Engineer: The target is the UPF0122 protein DEA47_01405 from Clostridia, or possibly one domain of it. The site is a mostly helical surface with nonpolar patches and charged edges.

Target: MLVLEKTDRINILFDIYGCLLTERQRELIMMYYFEDLSLAEIAEELGISRQAVFFGLKRSEELLEKYESSLGLLKKLNNYEEQINRVIDLLKDYRATGEEDKLNSAIVSLEKISNYWQFIN

Starting minibinder: SALELLIFLLDFEELFDEVREALRDIAEEEGEDAFSSPGEIEEAVQAFAENFREFLRRRRRRRRQ

Analyst: Every structure and outcome here is computed, and nothing is measured.

Engineer: What do V19I, F35Y, F48I and R62S do together?

Analyst: Binder Val19, loop residue Phe35 and helix 3's Phe48 all meet target Leu20, with Phe48 also covering Ile16, Tyr17, Cys19 and Leu73. Binder Arg62 has no regular partner. The mutant is predicted to be harmful and has no reliable pose. Reshaping three neighbors probably spoils their shared nonpolar fit.

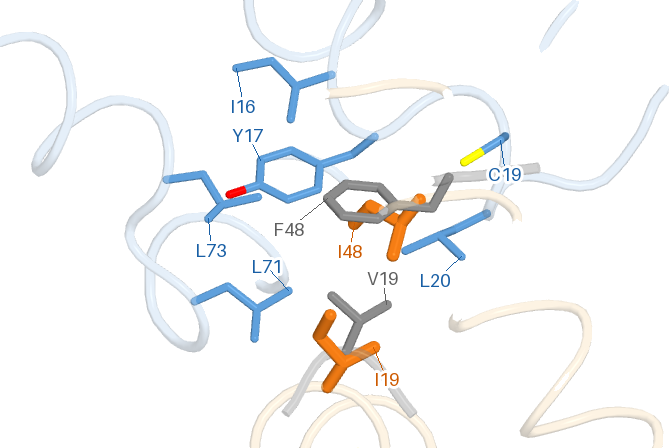
F48I and V19I near target Ile16, Leu20 and Leu71, with old side chains gray, new ones orange and target residues blue. Only one of the repeated predictions is pictured each time, with dashes for its possible hydrogen bonds; the description keeps to bonds found in a majority of the models.

Engineer: How about I26V with F55R?

Analyst: Binder Ile26, in helix 2, touches target Lys66 and Tyr67, while Phe55, in helix 3, covers target Ile12, Asp15, Ile16 and Leu77. This scores below the start, and the pose moves. Val26 keeps both partners. Arg55 forms a salt bridge with target Asp15 but leaves Ile12 and Leu77, apparently a poor trade for nonpolar packing.

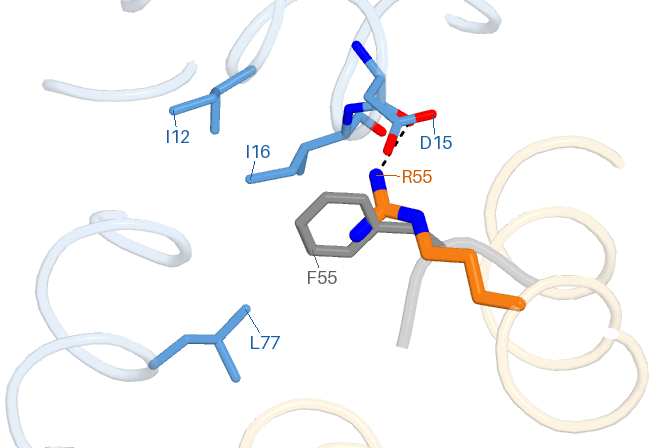
F55R beside target Ile12, Asp15, Ile16 and Leu77.

Engineer: And E29W with N51L?

Analyst: Binder Glu29 pairs with target Lys66, and binder Asn51 hydrogen-bonds to the backbone of target Asp15 and Ile16. The prediction is strongly deleterious, with placement uncertain. Neither replacement can make those polar links, which may explain it.

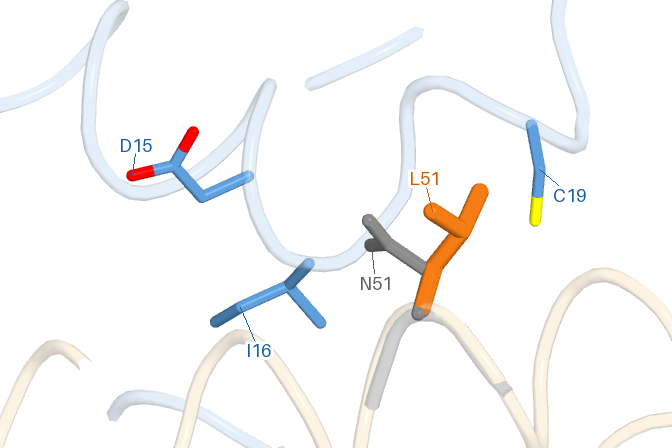
N51L beside target Asp15, Ile16 and Cys19.

Engineer: What about I26V, E32I, L56I and R60A?

Analyst: Besides Ile26, this alters binder Glu32, paired with target Arg59; Leu56, against target Leu77; and the unengaged Arg60. The set is predicted to be neutral. Val26 and Ile56 preserve their packing, and Ile32 only grazes target Thr22, so the lost salt bridge seems dispensable here.

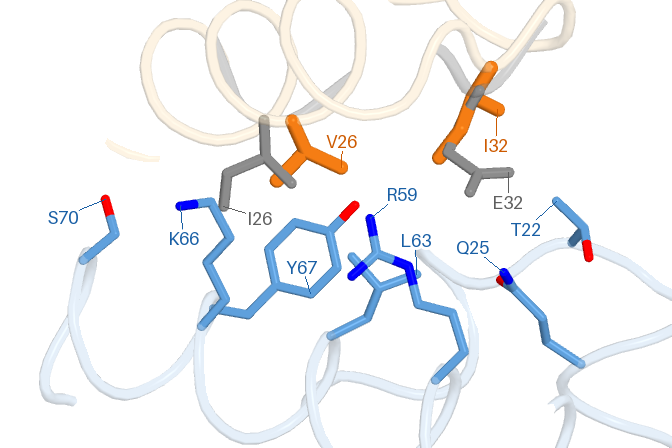
I26V and E32I near target Thr22, Arg59, Lys66 and Tyr67.

Engineer: Does A2L with D33E matter?

Analyst: Binder Ala2, in helix 1, brushes target Ile84, and loop residue Asp33 has no lasting contact. The mutant scores level with the start. Leu2 now rests on target Ile84 without evident gain, and Glu33 stays free.

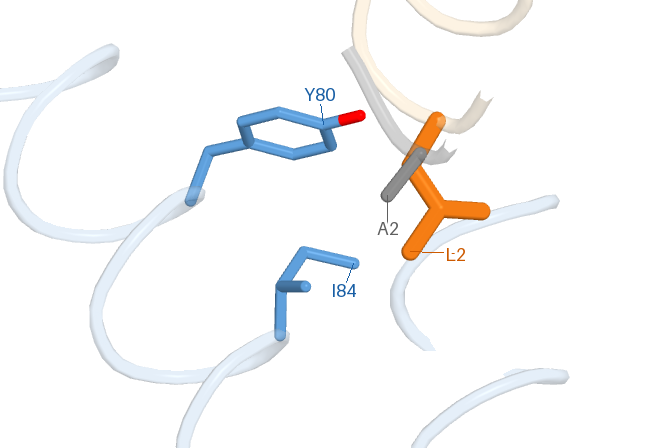
A2L near target Tyr80 and Ile84.

Engineer: What happens with E30Y and F48H?

Analyst: Binder Glu30 lies across target Leu63 and pairs with Arg59 and Lys66, while Phe48 covers the patch around target Leu20. The mutant scores far below the start and yields no trustworthy pose. Lost salt bridges or a polar histidine in a greasy patch could each be responsible.

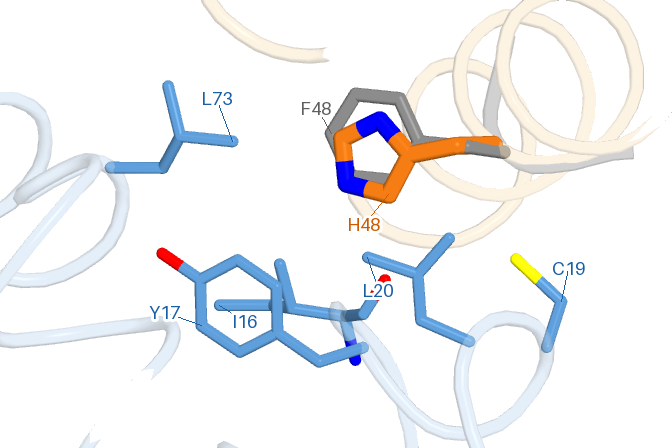
F48H among target Ile16, Tyr17, Leu20 and Leu73.

Engineer: And D11Q with A47Y?

Analyst: Binder Asp11, in a loop, skims target Asn121, and Ala47, in helix 3, skims target Cys19. These are predicted to be harmful, leaving the pose unresolved. Such faint contacts explain little, though tyrosine might be too bulky.

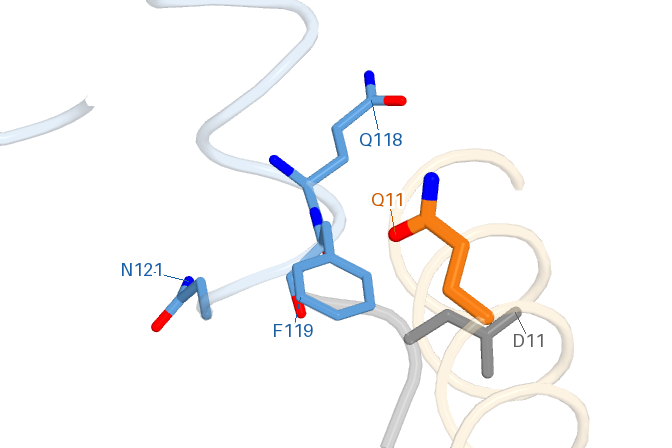
D11Q near target Gln118, Phe119 and Asn121.

Engineer: How do A22L, I26V, E30Y and L56I fare?

Analyst: Along binder helix 2, Ala22 touches target Leu71, Ile26 meets Lys66 and Tyr67, and Glu30 pairs with Arg59 and Lys66. Binder Leu56 contacts target Leu77. The combination is predicted to be beneficial and becomes the best design so far.

Leu22 reaches target Tyr67 and Ser70 as well as Leu71, Val26 adds Leu63, Tyr30 lies across Arg59, Leu63 and Lys66, and Ile56 retains Leu77. Broader packing plausibly outweighs the lost salt bridges, though no substitution is isolated. Tyr30's presence here points to His48 as the earlier problem.

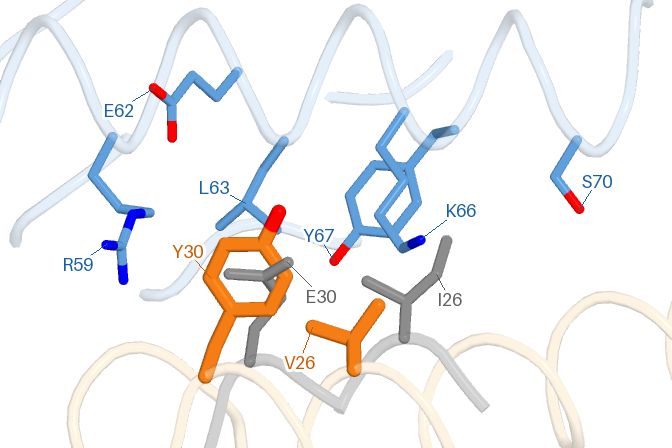
E30Y and I26V beside target Arg59, Leu63, Lys66 and Tyr67.

Engineer: On that background, what about L6Y, L15F, L22K and A34D?

Analyst: Binder Leu6 touches target Leu77 and Tyr80, Leu15 meets Leu73, Leu22 spans Tyr67 to Leu71, and Ala34 grazes Thr22. The mutant is predicted to be very harmful, without a dependable pose. Larger rings may crowd the interface, and lysine brings charge to a largely nonpolar spot.

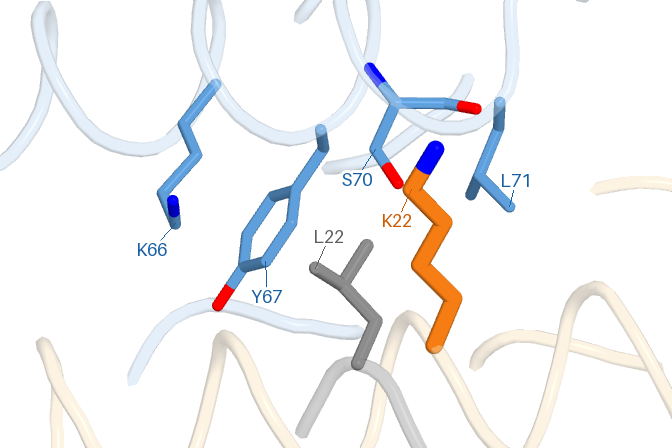
L22K laid onto the earlier design's pose, near target Tyr67, Ser70 and Leu71.

Engineer: And D33P with A34Y?

Analyst: In the binder's loop, Asp33 now pairs with target Arg59 and makes a backbone hydrogen bond to Gln25, while Ala34 grazes Thr22. This scores below the best design so far. Tyr34 settles against target Thr22, but Pro33 disengages and binder helix 3 loses some contacts with target Cys19. Proline may constrain the loop unfavorably.

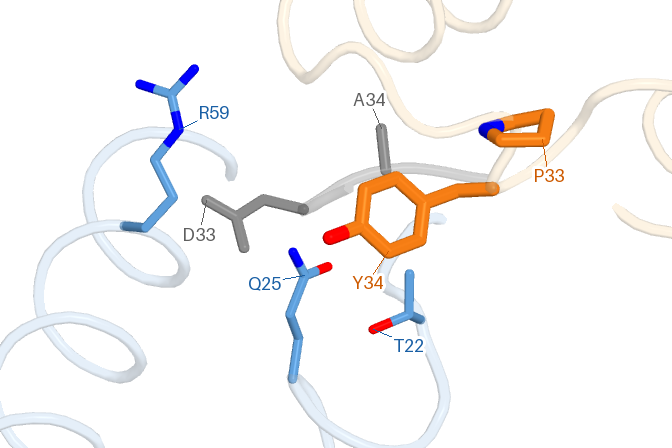
A34Y and D33P near target Thr22, Gln25 and Arg59.

Engineer: What comes of L15D, E29I, A47V and F55L?

Analyst: Binder Leu15 contacts target Leu73, Glu29 pairs with Lys66, Ala47 meets Cys19, and Phe55 covers the Ile16 region. The set is predicted to be severely deleterious, and its pose is unclear. Burying aspartate against leucine is a likely cost, as are losing a salt bridge and a ring.

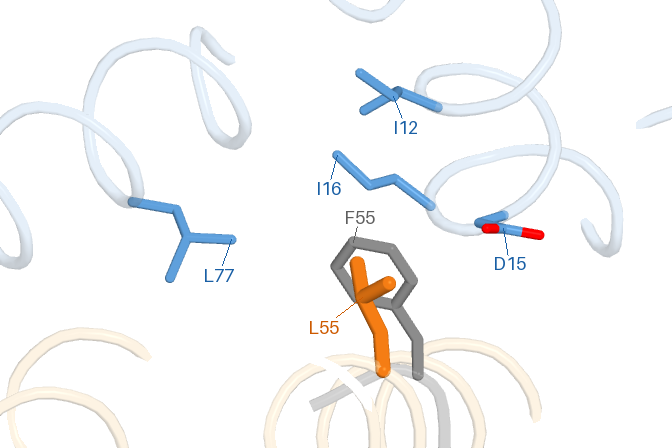
F55L beside target Ile12, Asp15, Ile16 and Leu77.

Engineer: How about L5K, F35H, A44Y and F52Y?

Analyst: Binder Leu5 and Ala44 make only glancing contacts. Phe35 covers target Leu20, Leu21 and Thr22, and Phe52 covers Ile16, Leu73 and Leu77. The prediction is harmful. Tyr44 gains target Leu20, but Lys5 is free, His35 only brushes Leu20, and Tyr52 retains just Leu73. More polar rings seem to suit these patches poorly.

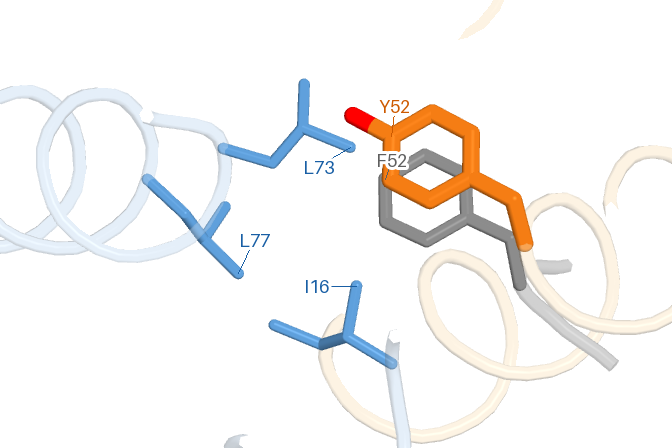
F52Y beside target Ile16, Leu73 and Leu77.

Engineer: And L6I with F48Y?

Analyst: Binder Leu6 sits against target Leu77 and Tyr80, and Phe48 against Ile16, Tyr17, Leu20 and Leu73. The mutant falls far below the best design so far, with no convincing placement. Tyrosine's hydroxyl may be buried without a partner, although isoleucine's branching could also interfere.

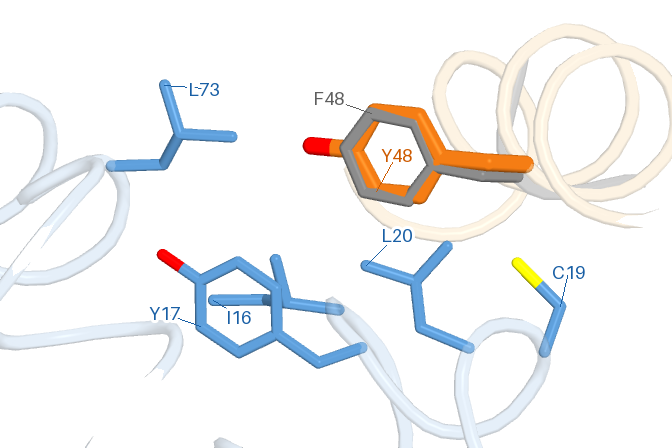
F48Y among target Ile16, Tyr17, Leu20 and Leu73.

Engineer: What do F8S and L10F do?

Analyst: Binder Phe8, in helix 1, has no consistent partner, and loop residue Leu10 just reaches target Trp117. The pair is predicted to be helpful, making this the best design so far. Ser8 hydrogen-bonds to target Trp117, while Phe10 lies against Leu73, Lys76 and Leu77. Both positions become engaged, so either may contribute.

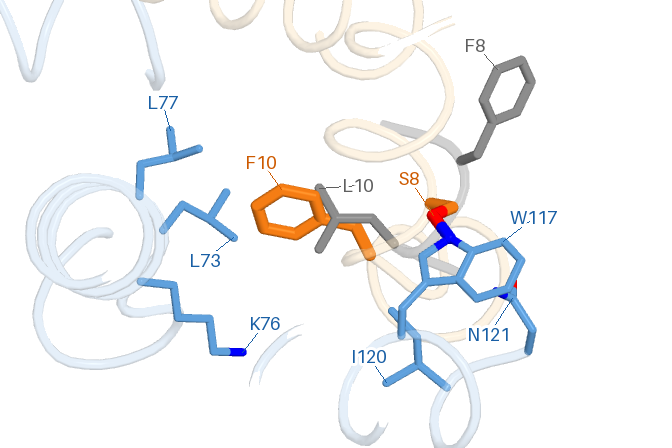
L10F and F8S near target Leu73, Lys76, Leu77 and Trp117.

Engineer: What about A2L with L3A?

Analyst: Neither binder Ala2 nor Leu3 holds onto the target at this stage. The mutant scores above the best design so far and replaces it. Leu2 contacts target Ile84, Ala3 stays free, and binder Leu6 and Phe10 gain target Glu81 and Tyr80, respectively. Helix 1 may sit better. Since A2L appeared in a neutral mutant earlier, any benefit probably depends on context.

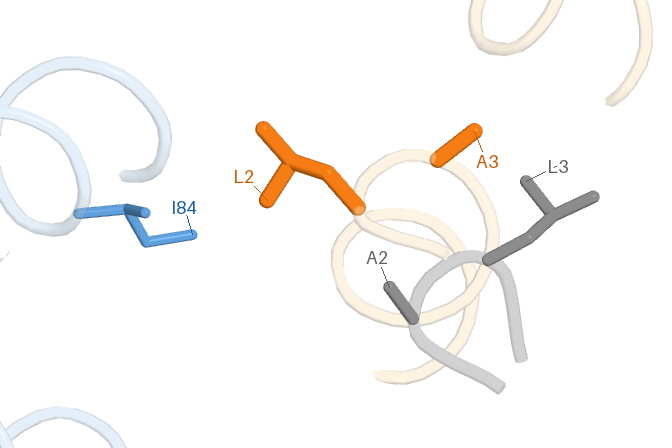
A2L beside target Ile84.

Engineer: And D11K with N51S?

Analyst: Binder Asp11 rests on target Ile120, and Asn51 bonds to the backbone of target Asp15 and Ile16. These are predicted to be harmless, but are not kept. Lys11 hydrogen-bonds to target Ile120's backbone, and Ser51 keeps the Asp15 bond, preserving a polar link that leucine could not.

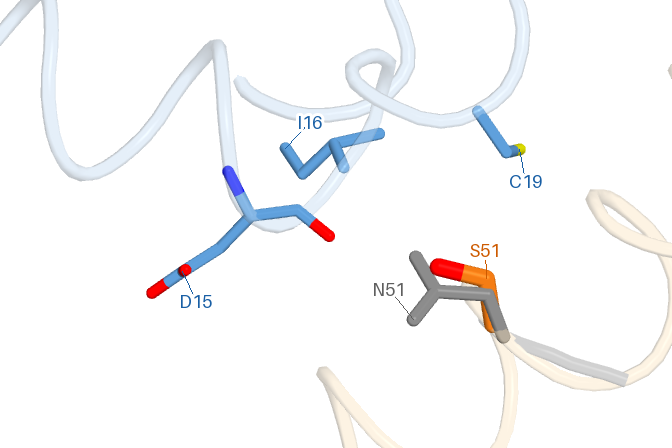
N51S beside target Asp15, Ile16 and Cys19.

Engineer: How does F10Y with D11Y fare?

Analyst: Binder Phe10 touches target Leu73, Lys76, Leu77 and Tyr80, and Asp11 touches Ile120. The result is predicted to be deleterious. Tyr11 adds target Asn121, but Tyr10 loses its hold, and binder Leu2 and Leu6 shed contacts. The extra hydroxyl at position 10 may not fit that largely nonpolar site.

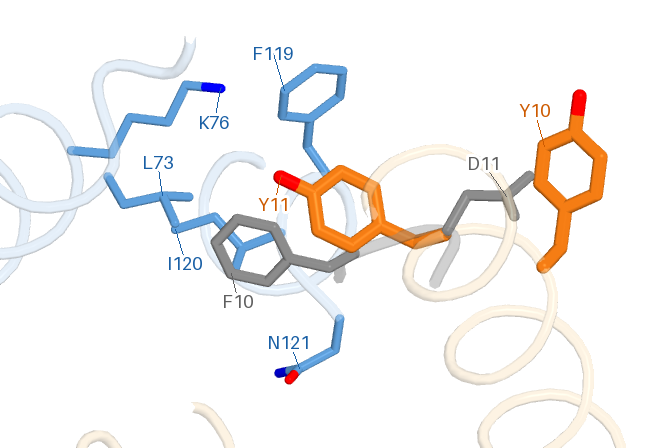
F10Y and D11Y, with the old binder laid onto the new pose, near target Leu73, Lys76 and Ile120.

Engineer: And L9F with F48M?

Analyst: Binder Leu9 meets target Tyr80 and Trp117, while Phe48 covers Tyr17, Cys19, Leu20 and Leu73. The mutant scores about even with the best design so far, which stays. Phe9 adds target Ile113, Met48 keeps the same partners, and binder Asp33 loses its polar links. Flexible, nonpolar methionine can apparently stand in for the ring.

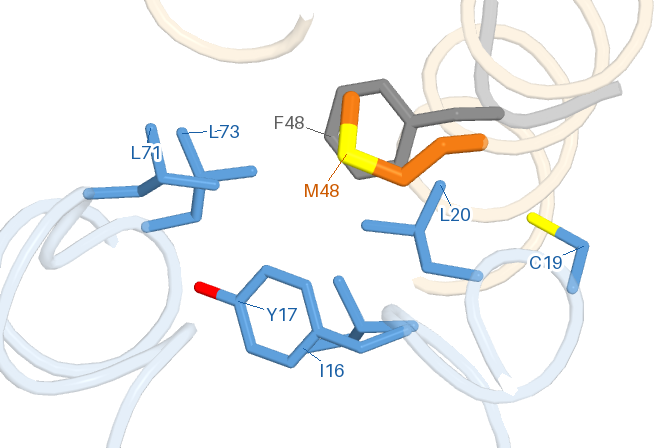
F48M among target Tyr17, Cys19, Leu20 and Leu73.

Engineer: Which design is best overall?

Analyst: The one carrying A2L, L3A, F8S, L10F, A22L, I26V, E30Y and L56I. It scores far above the start, with a confidently predicted interface.

Final minibinder: SLAELLISLFDFEELFDEVRELLRDVAEEYGEDAFSSPGEIEEAVQAFAENFREFIRRRRRRRRQ

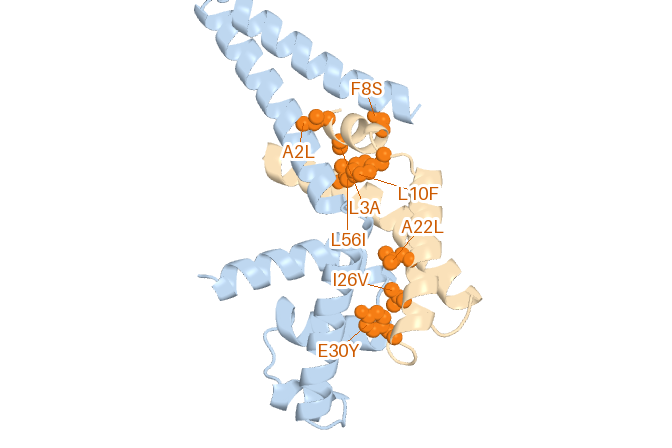
The final complex, target pale blue and binder pale orange, with side chains that differ from the start as orange spheres.

Engineer: What does this target want from a binder?

Analyst: The predictions favor broad nonpolar coverage. That means binder Phe35, Phe48, Phe52 and Phe55 over the target's Ile16, Leu20, Leu73 and Leu77, with methionine tolerated at 48. Binder Leu15, Val19, Leu22, Leu23, Val26 and Tyr30 cover the target from Arg59 to Leu73. Binder Leu2, Leu6, Leu9 and Phe10 extend the packing toward target Tyr80, Ile84 and Trp117.

They also favor a hydrogen-bonding side chain at binder position 51 facing the target backbone, and keep salt bridges from binder Glu29 to target Lys66 and from helix 3's arginines to target Glu81.

They disfavor charge at binder positions 15, 22 and 55, tyrosine at 10, 48 and 52, histidine at 35 and 48, and isoleucine at 48. Every substitution comes with others, so these single-position preferences remain inferences.